Side-chain swaps in a minibinder against a HigA antidote protein

The starting design is an 86-residue helical minibinder that sets its first two helices against a HigA family addiction module antidote protein from a Gammaproteobacteria bacterium. Every structure and outcome here is a computed view of the interface, and none is an experimental measurement.

Target: MSSITTEGEQMRIHSPSHPGELLGEELEERGIALAQVARDLRVSRPTISGIVNGHKPITAEMAVRIGHYIGNGPDIWLKMQASYDLARASKQMKAELRNLPTADARA

Starting design: MSRRSDREKARFGRRAIRELSRYVGRNEGNEAFRRAFDEFVDFVLEAERRSNREEFREQVRERFDEILEQFFDEEERRRLRRVLRR

This is the structural model for those sequences.
Amino acid sequence: MSSITTEGEQMRIHSPSHPGELLGEELEERGIALAQVARDLRVSRPTISGIVNGHKPITAEMAVRIGHYIGNGPDIWLKMQASYDLARASKQMKAELRNLPTADARA
Amino acid sequence: MSRRSDREKARFGRRAIRELSRYVGRNEGNEAFRRAFDEFVDFVLEAERRSNREEFREQVRERFDEILEQFFDEEERRRLRRVLRR
Repeated sequence: MSSITTEGEQMRIHSPSHPGELLGEELEERGIALAQVARDLRVSRPTISGIVNGHKPITAEMAVRIGHYIGNGPDIWLKMQASYDLARASKQMKAELRNLPTADARA
Repeated sequence: MSRRSDREKARFGRRAIRELSRYVGRNEGNEAFRRAFDEFVDFVLEAERRSNREEFREQVRERFDEILEQFFDEEERRRLRRVLRR
């Protein structure tokens, strides 16, 4: 049973998927083991595992590698990563931003 | 909304995105499709943040269907619509 209701938990409402979830699902559907991905892309296994498990970001270089490998280009991977990162950063900084000026307020 | 409901919503969004993304490489050079797909991803990510599960699924299906009508023939549309039935 969930200990948290949805009406009061903004963190869940504003947390888009980590792009690693999309990658993991695609690899599972194609039957490709993470070890094979690491060999094919010439990257370390911990790097690929960390991405798929949501512990590591997809960098621009990795987006290019993964986009080539999967065949859907780099943009979707970076877009999802940026969306994930922005949601987290916005949540973490919400209170601090109330204390920061805007450029217009300096006038 | 529960954590299980949030995860189900996210999974649905990812499924919709993944299905259309497969056509990005197959239609290399079709800039209209690529642009529509990019806009679809933006839409799904924003709708997931702002909508409850039922509203989200309806909005995603509607936008997905609009893309199908614009870029896919009748046979492909029937097949792809089944992907989002669940």

Binder helix 1 runs along an acidic target helix. Its Arg14, Arg18 and Arg22 form salt bridges among target Glu21, Glu25, Glu26 and Glu29, and its Gly25 makes a backbone hydrogen bond with target Gly71. On binder helix 2, Phe37 rests on target Ile76, Asp38 lies near target Asp75, Asp42 pairs with target Lys79, and Arg49 reaches target His14. Each variant is made from the best design so far, called the working design, and compared with it. Residues not marked as the target's belong to the binder.

Variant 1 is Arg3→Lys + Asp6→Asn + Arg22→Asn, all in helix 1, and the predicted effect is negative. Asn6 gains a hydrogen bond to target His14, while position 3 has no lasting contact either way. Asn22 only grazes target Glu26 and Arg30, where arginine had salt bridges to target Glu26 and Glu29. Losing that charge is a plausible cause, though the swaps are not tested separately.

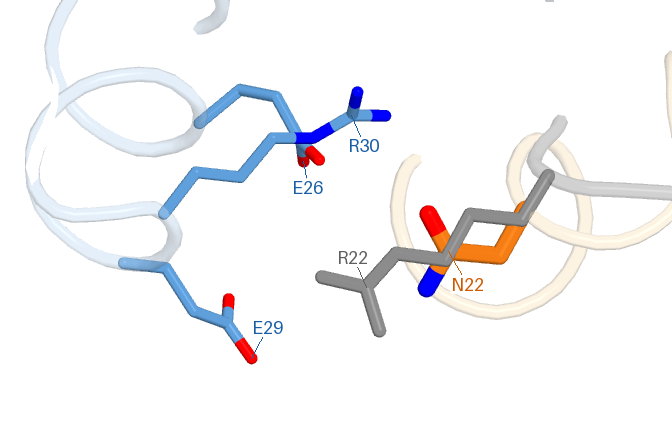
Arg22→Asn beside target Glu26, Glu29 and Arg30, with the old side chain gray, the new one orange and target residues blue. These views use one predicted model apiece and draw its polar contacts as dashes; only those that persist from model to model count as bonds in the text.

Variant 2, Arg49→Gln in helix 2, leaves predicted binding about the same. Arginine lies against target His14, whereas glutamine only brushes target His14, Pro16 and Ala87. The arginine contact seems to add little in this setting. The swap is not adopted.

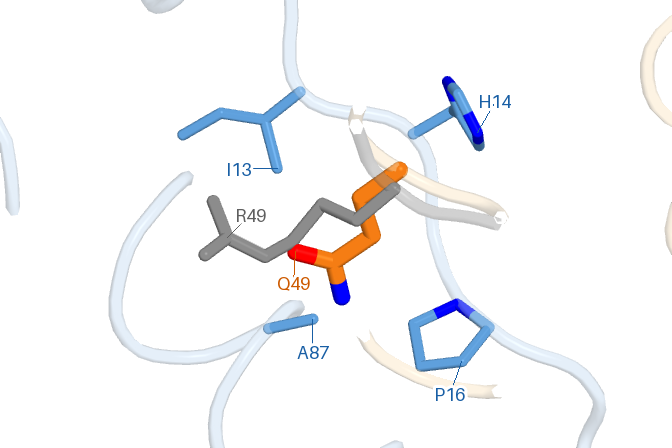
Arg49→Gln near target Ile13, His14, Pro16 and Ala87.

Variant 3 makes the helix 2 swap Asp38→Glu, with an essentially neutral predicted effect. The longer side chain reaches target Lys79, but Val41 loses its contact with that lysine, and a negative charge still sits beside target Asp75. The starting sequence remains the working design.

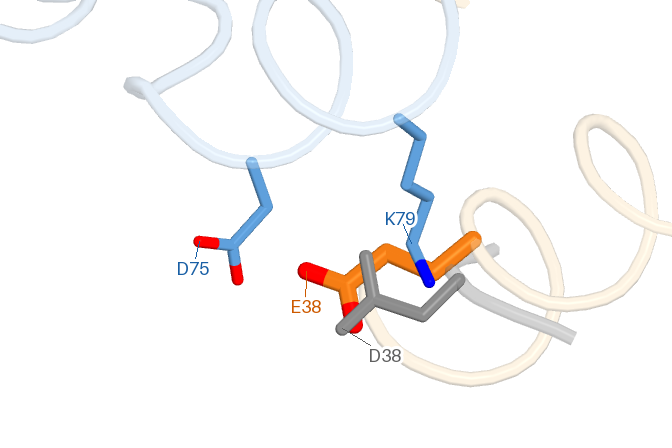
Asp38→Glu with target Asp75 and Lys79.

Variant 4, Phe33→Leu + Asp38→Val + Val83→Gly, is predicted to strengthen binding. Val38 fits against target Asp75 and Lys79, probably relieving the repulsion between the aspartates. Positions 33 in helix 2 and 83 in helix 4 have no stable target contact, but could contribute indirectly. The binder also shifts: Ile17 moves from target Ile76 to target Leu22, Ser21 hydrogen-bonds to target Asn72, Phe37 meets that same asparagine, and Arg18 gives up its salt bridge to target Glu26. All three swaps are carried forward.

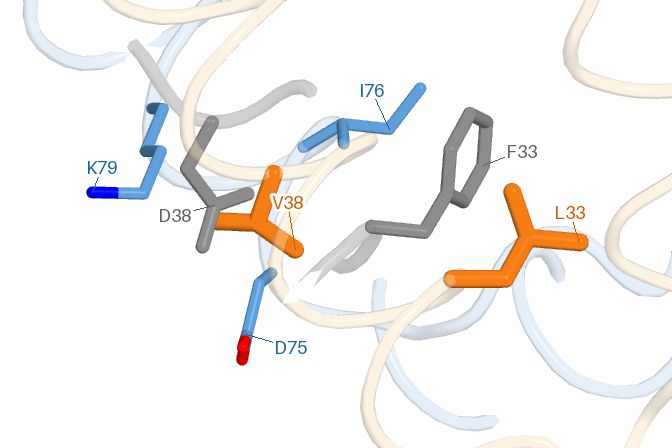
Asp38→Val and Phe33→Leu, shown with target Asp75, Ile76 and Lys79.

Variant 5, Gly25→Ala + Glu28→Pro + Arg53→Leu, is a better predicted binder. In helix 1, Ala25 rests against target Gly71 in place of the glycine's backbone hydrogen bond. Positions 28, in a loop, and 53, in helix 3, do not engage the target, and Leu45 loses a contact with target Lys79. These contacts do not readily explain the gain. Alanine favors helices and proline stiffens loops, so a steadier fold is one possibility. This becomes the working design.

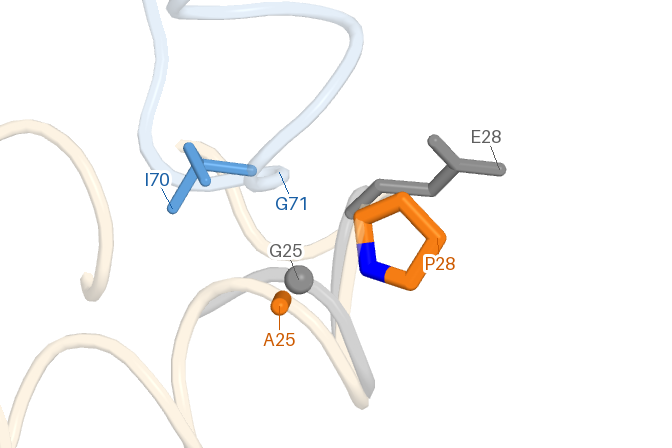
Gly25→Ala and Glu28→Pro, shown with target Ile70 and Gly71.

Variant 6 combines Ala10→Tyr + Arg14→Lys + Arg15→Glu in helix 1 and is expected to reduce affinity sharply. The binder can no longer be placed reliably, so only the old contacts can be read. Arg14 had hydrogen-bonded to target Ser17 and paired with target Glu21 and Glu25, an arrangement lysine may struggle to reproduce. Tyrosine may also crowd the spot where Ala10 skimmed target Ser17, and Glu15 adds negative charge to a helix facing an acidic surface. The swaps are dropped.

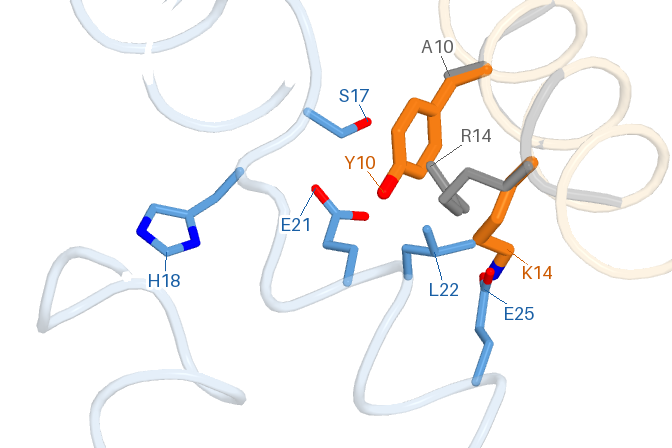
Arg14→Lys and Ala10→Tyr laid onto the earlier design's pose, with target Ser17, His18, Glu21, Leu22 and Glu25.

For variant 7, Asp6→Ser + Val38→Pro + Asp42→Asn, the predicted effect is strongly negative. Asn42 still touches target Lys79 but cannot form the salt bridge. Pro38 contacts target Asp75, Ile76 and Lys79, yet proline lacks the backbone amide hydrogen that a helix uses and may distort helix 2. Ser6 makes no lasting contact, and the binder settles in a different position. The working design stands.

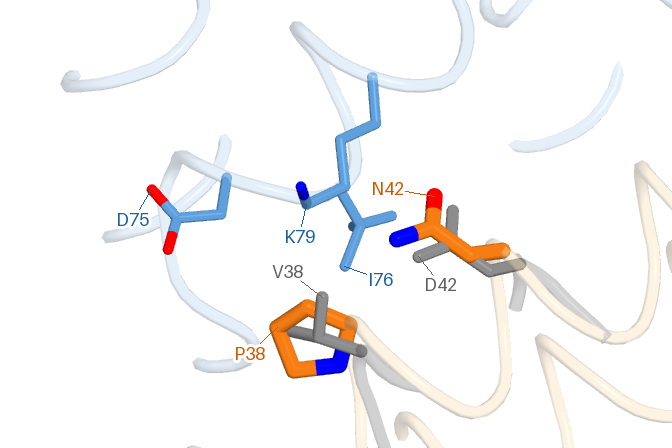
Val38→Pro and Asp42→Asn opposite target Asp75, Ile76 and Lys79.

Variant 8, Arg18→Met alone, is predicted to weaken binding. From helix 1, methionine covers the same target residues as arginine (Leu22, Glu25, Glu26 and Glu29), but the salt bridges to target Glu25 and Glu29 disappear. With the packing preserved, the result suggests that the positive charge itself matters here. Arg18 stays.

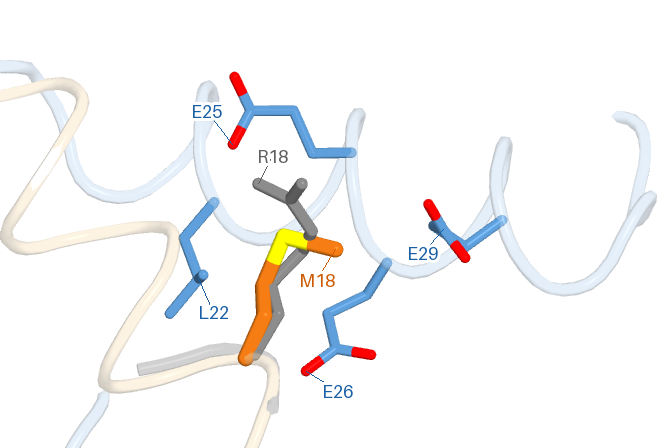
Arg18→Met against target Leu22, Glu25, Glu26 and Glu29.

Variant 9, Val38→Arg, is a poorer predicted binder. Arginine forms a salt bridge with target Asp75 but loses valine's contact with target Lys79. The new charge pair may not repay the cost of confining a long, flexible, positive side chain near that lysine. Val38 is retained.

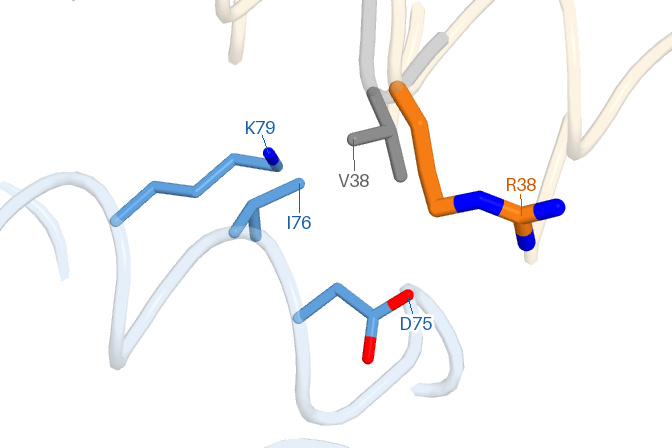
Val38→Arg with target Asp75, Ile76 and Lys79.

Variant 10 brings Arg18→Tyr + Ser21→Glu + Ala25→Thr to helix 1 and is predicted to weaken binding greatly. No trustworthy placement emerges. Tyrosine removes the charge that paired with target Glu25 and Glu29, glutamate puts an acid where serine hydrogen-bonded to target Asn72, and threonine adds a branch where alanine met target Gly71. Any of these could contribute, and none is kept.

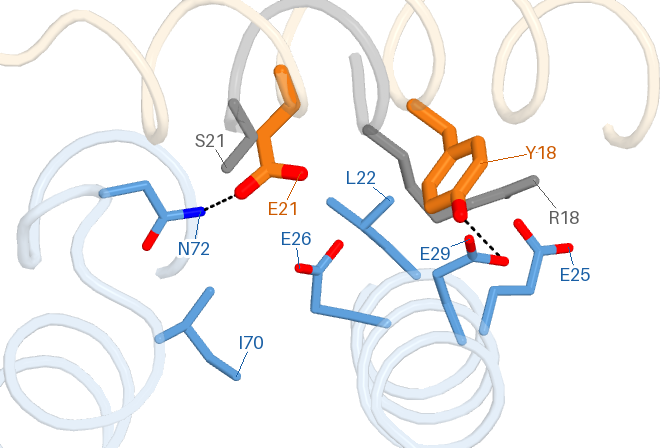
Arg18→Tyr and Ser21→Glu, shown with target Leu22, Glu25, Glu26, Glu29 and Asn72.

Variant 11, Phe37→Tyr in helix 2, is expected to enhance affinity. The ring stays against target Asn72 and Ile76, and the residue now hydrogen-bonds to that asparagine, while Ser21 loses its own bond to it. Tyrosine appears to suit a site where a polar side chain adjoins a hydrophobic one, offering a hydroxyl to the first and a ring to the second. Tyr37 joins the working design.

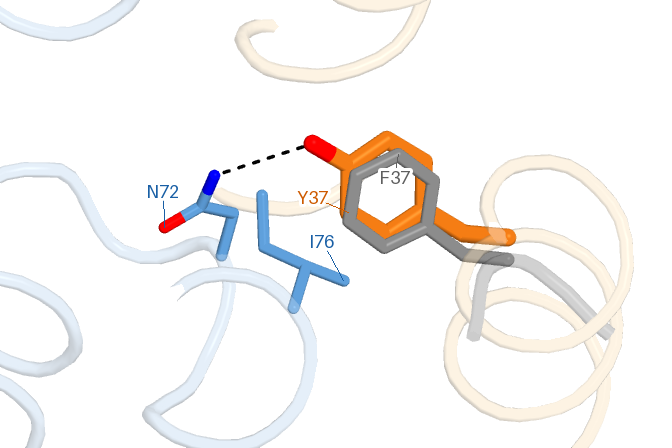
Phe37→Tyr beside target Asn72 and Ile76.

In variant 12, Asp6→Glu + Glu39→Ala + Val44→Ile, the predicted effect is positive. In the working design, Asp6 has come to pair with target Arg12 and touch target His14. The longer Glu6 instead lies along target Ile13 and His14. Positions 39 and 44 in helix 2 make no stable target contact. Elsewhere, Arg14 gains packing with target Ser17 and Leu45 with target Ser83, while Glu48 loses a hydrogen bond to target His14. Closer overall packing may outweigh the lost polar contacts, but no single swap can be credited. All three are kept.

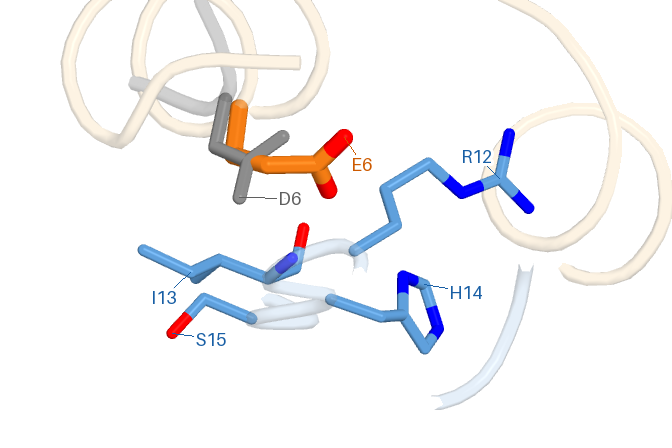
Asp6→Glu near target Arg12, Ile13, His14 and Ser15.

Variant 13, Glu6→Asp + Asp42→Pro + Glu48→Gln, is a much poorer predicted binder. Asp6 hardly reaches target Ile13 and His14, and Gln48 trades packing against target His14 for a faint touch on target Ser15. Pro42 loses the salt bridge to target Lys79, and nearby Leu45 lets go of target Lys79 and Met80, consistent with proline disturbing helix 2. The working design is unchanged.

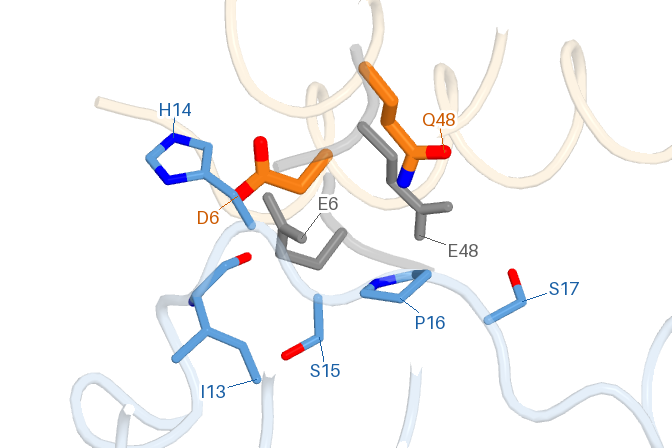
Glu6→Asp and Glu48→Gln along the target loop from Ile13 to Ser17.

Variant 14, Arg3→Tyr + Val41→Tyr + Leu45→Thr, is expected to reduce affinity. On helix 2, Tyr41 keeps valine's contact with target Ile76 and extends to target Lys79 and Met80. Thr45, however, loses the leucine's hold on target Lys79, Met80 and Ser83, and Tyr3 loses a marginal touch on target Ile13. The binder moves, bringing Glu19 near the like charge of target Glu29. The larger ring apparently does not offset these changes, and the variant is set aside.

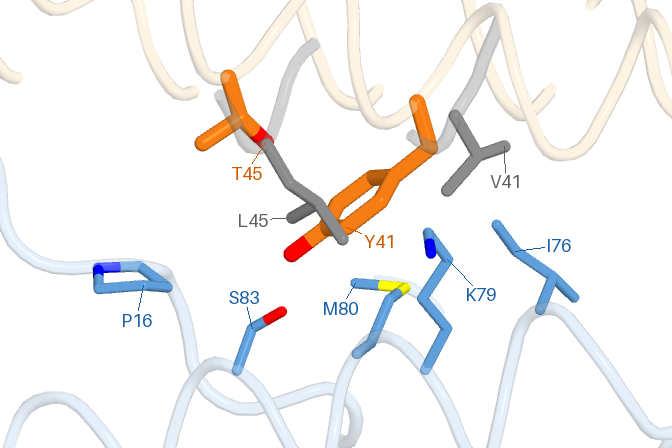
Val41→Tyr and Leu45→Thr with target Pro16, Ile76, Lys79, Met80 and Ser83.

Variant 15 is Ala25→His + Val38→His + Glu48→Asn, and it has a large negative predicted effect. His25 still meets target Gly71. His38 keeps target Asp75 but loses target Lys79, as arginine did, and Asn48 only skims the target loop around His14, where glutamate had packed. These losses look modest for so large a drop, so the bulk of the histidines may also count. The swaps are discarded.

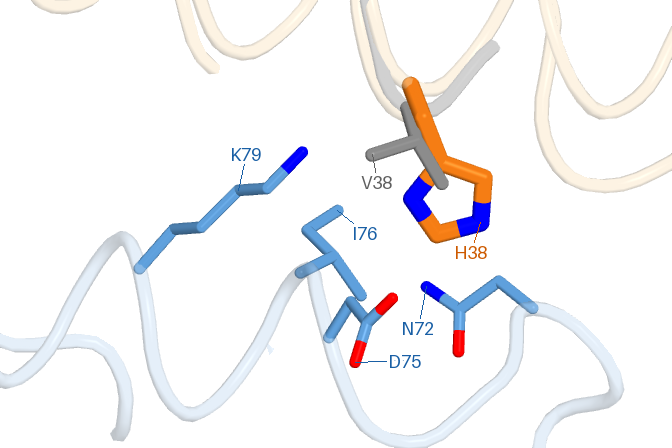
Val38→His with target Asn72, Asp75, Ile76 and Lys79.

Variant 16, Ala25→Asn + Val41→Gly + Ser51→Leu, is predicted to weaken binding. Asn25 adds a hydrogen bond to the backbone of target Ile70, while loop position 51 stays at the fringe of the interface. Gly41 all but loses target Ile76, which Ile17 picks up as the binder shifts. Glycine removes hydrophobic surface and tends to loosen a helix, which may outweigh the new bond. These swaps are not carried forward.

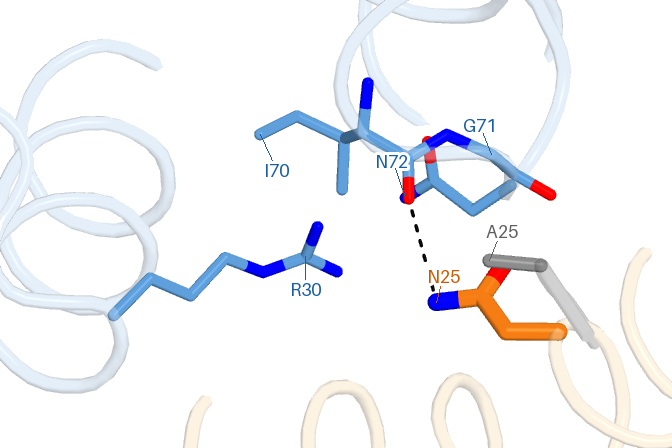
Ala25→Asn near target Arg30, Ile70, Gly71 and Asn72.

The best design overall is variant 12, carrying Asp6→Glu + Gly25→Ala + Glu28→Pro + Phe33→Leu + Phe37→Tyr + Asp38→Val + Glu39→Ala + Val44→Ile + Arg53→Leu + Val83→Gly. It is a far better predicted binder than the start, and its interface is modelled with confidence.

Final design: MSRRSEREKARFGRRAIRELSRYVARNPGNEALRRAYVAFVDFILEAERRSNLEEFREQVRERFDEILEQFFDEEERRRLRRGLRR

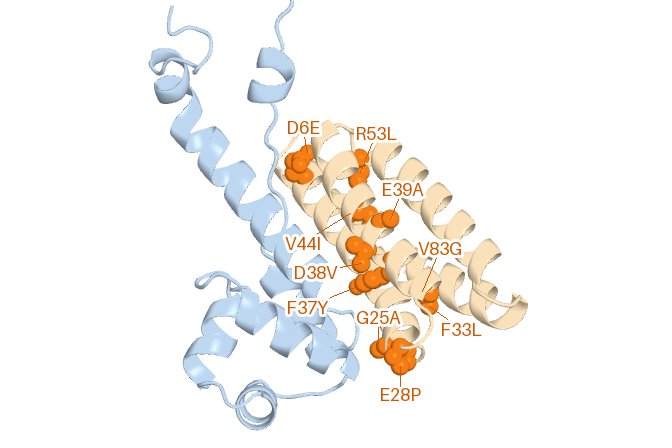
The final complex, with the target pale blue, the binder pale orange and side chains that differ from the start as orange spheres.

Against this target, the predictions favor a positively charged face on helix 1. Arg14, Arg18 and Arg22 meet target Glu21, Glu25 and Glu29, with the clearest evidence for charge at position 18. Around them, Ile17 covers target Leu22, Ser21 hydrogen-bonds to target Glu26, and a small Ala25 sits against target Gly71. Glu6, Glu48 and Arg49 gather around target His14, although position 49 tolerates glutamine.

On helix 2, the predictions favor tyrosine at 37 against target Asn72 and Ile76, and a compact, uncharged valine at 38 over a long, charged arginine. Evidence from combined swaps also supports aliphatic side chains at 41 and 45 for target Ile76 and Met80, and an acid at 42 for target Lys79. They argue against removing the interface arginines of helix 1, placing proline in helix 2, putting a bulky residue at 38, or trimming the hydrophobic side chains at 41 and 45.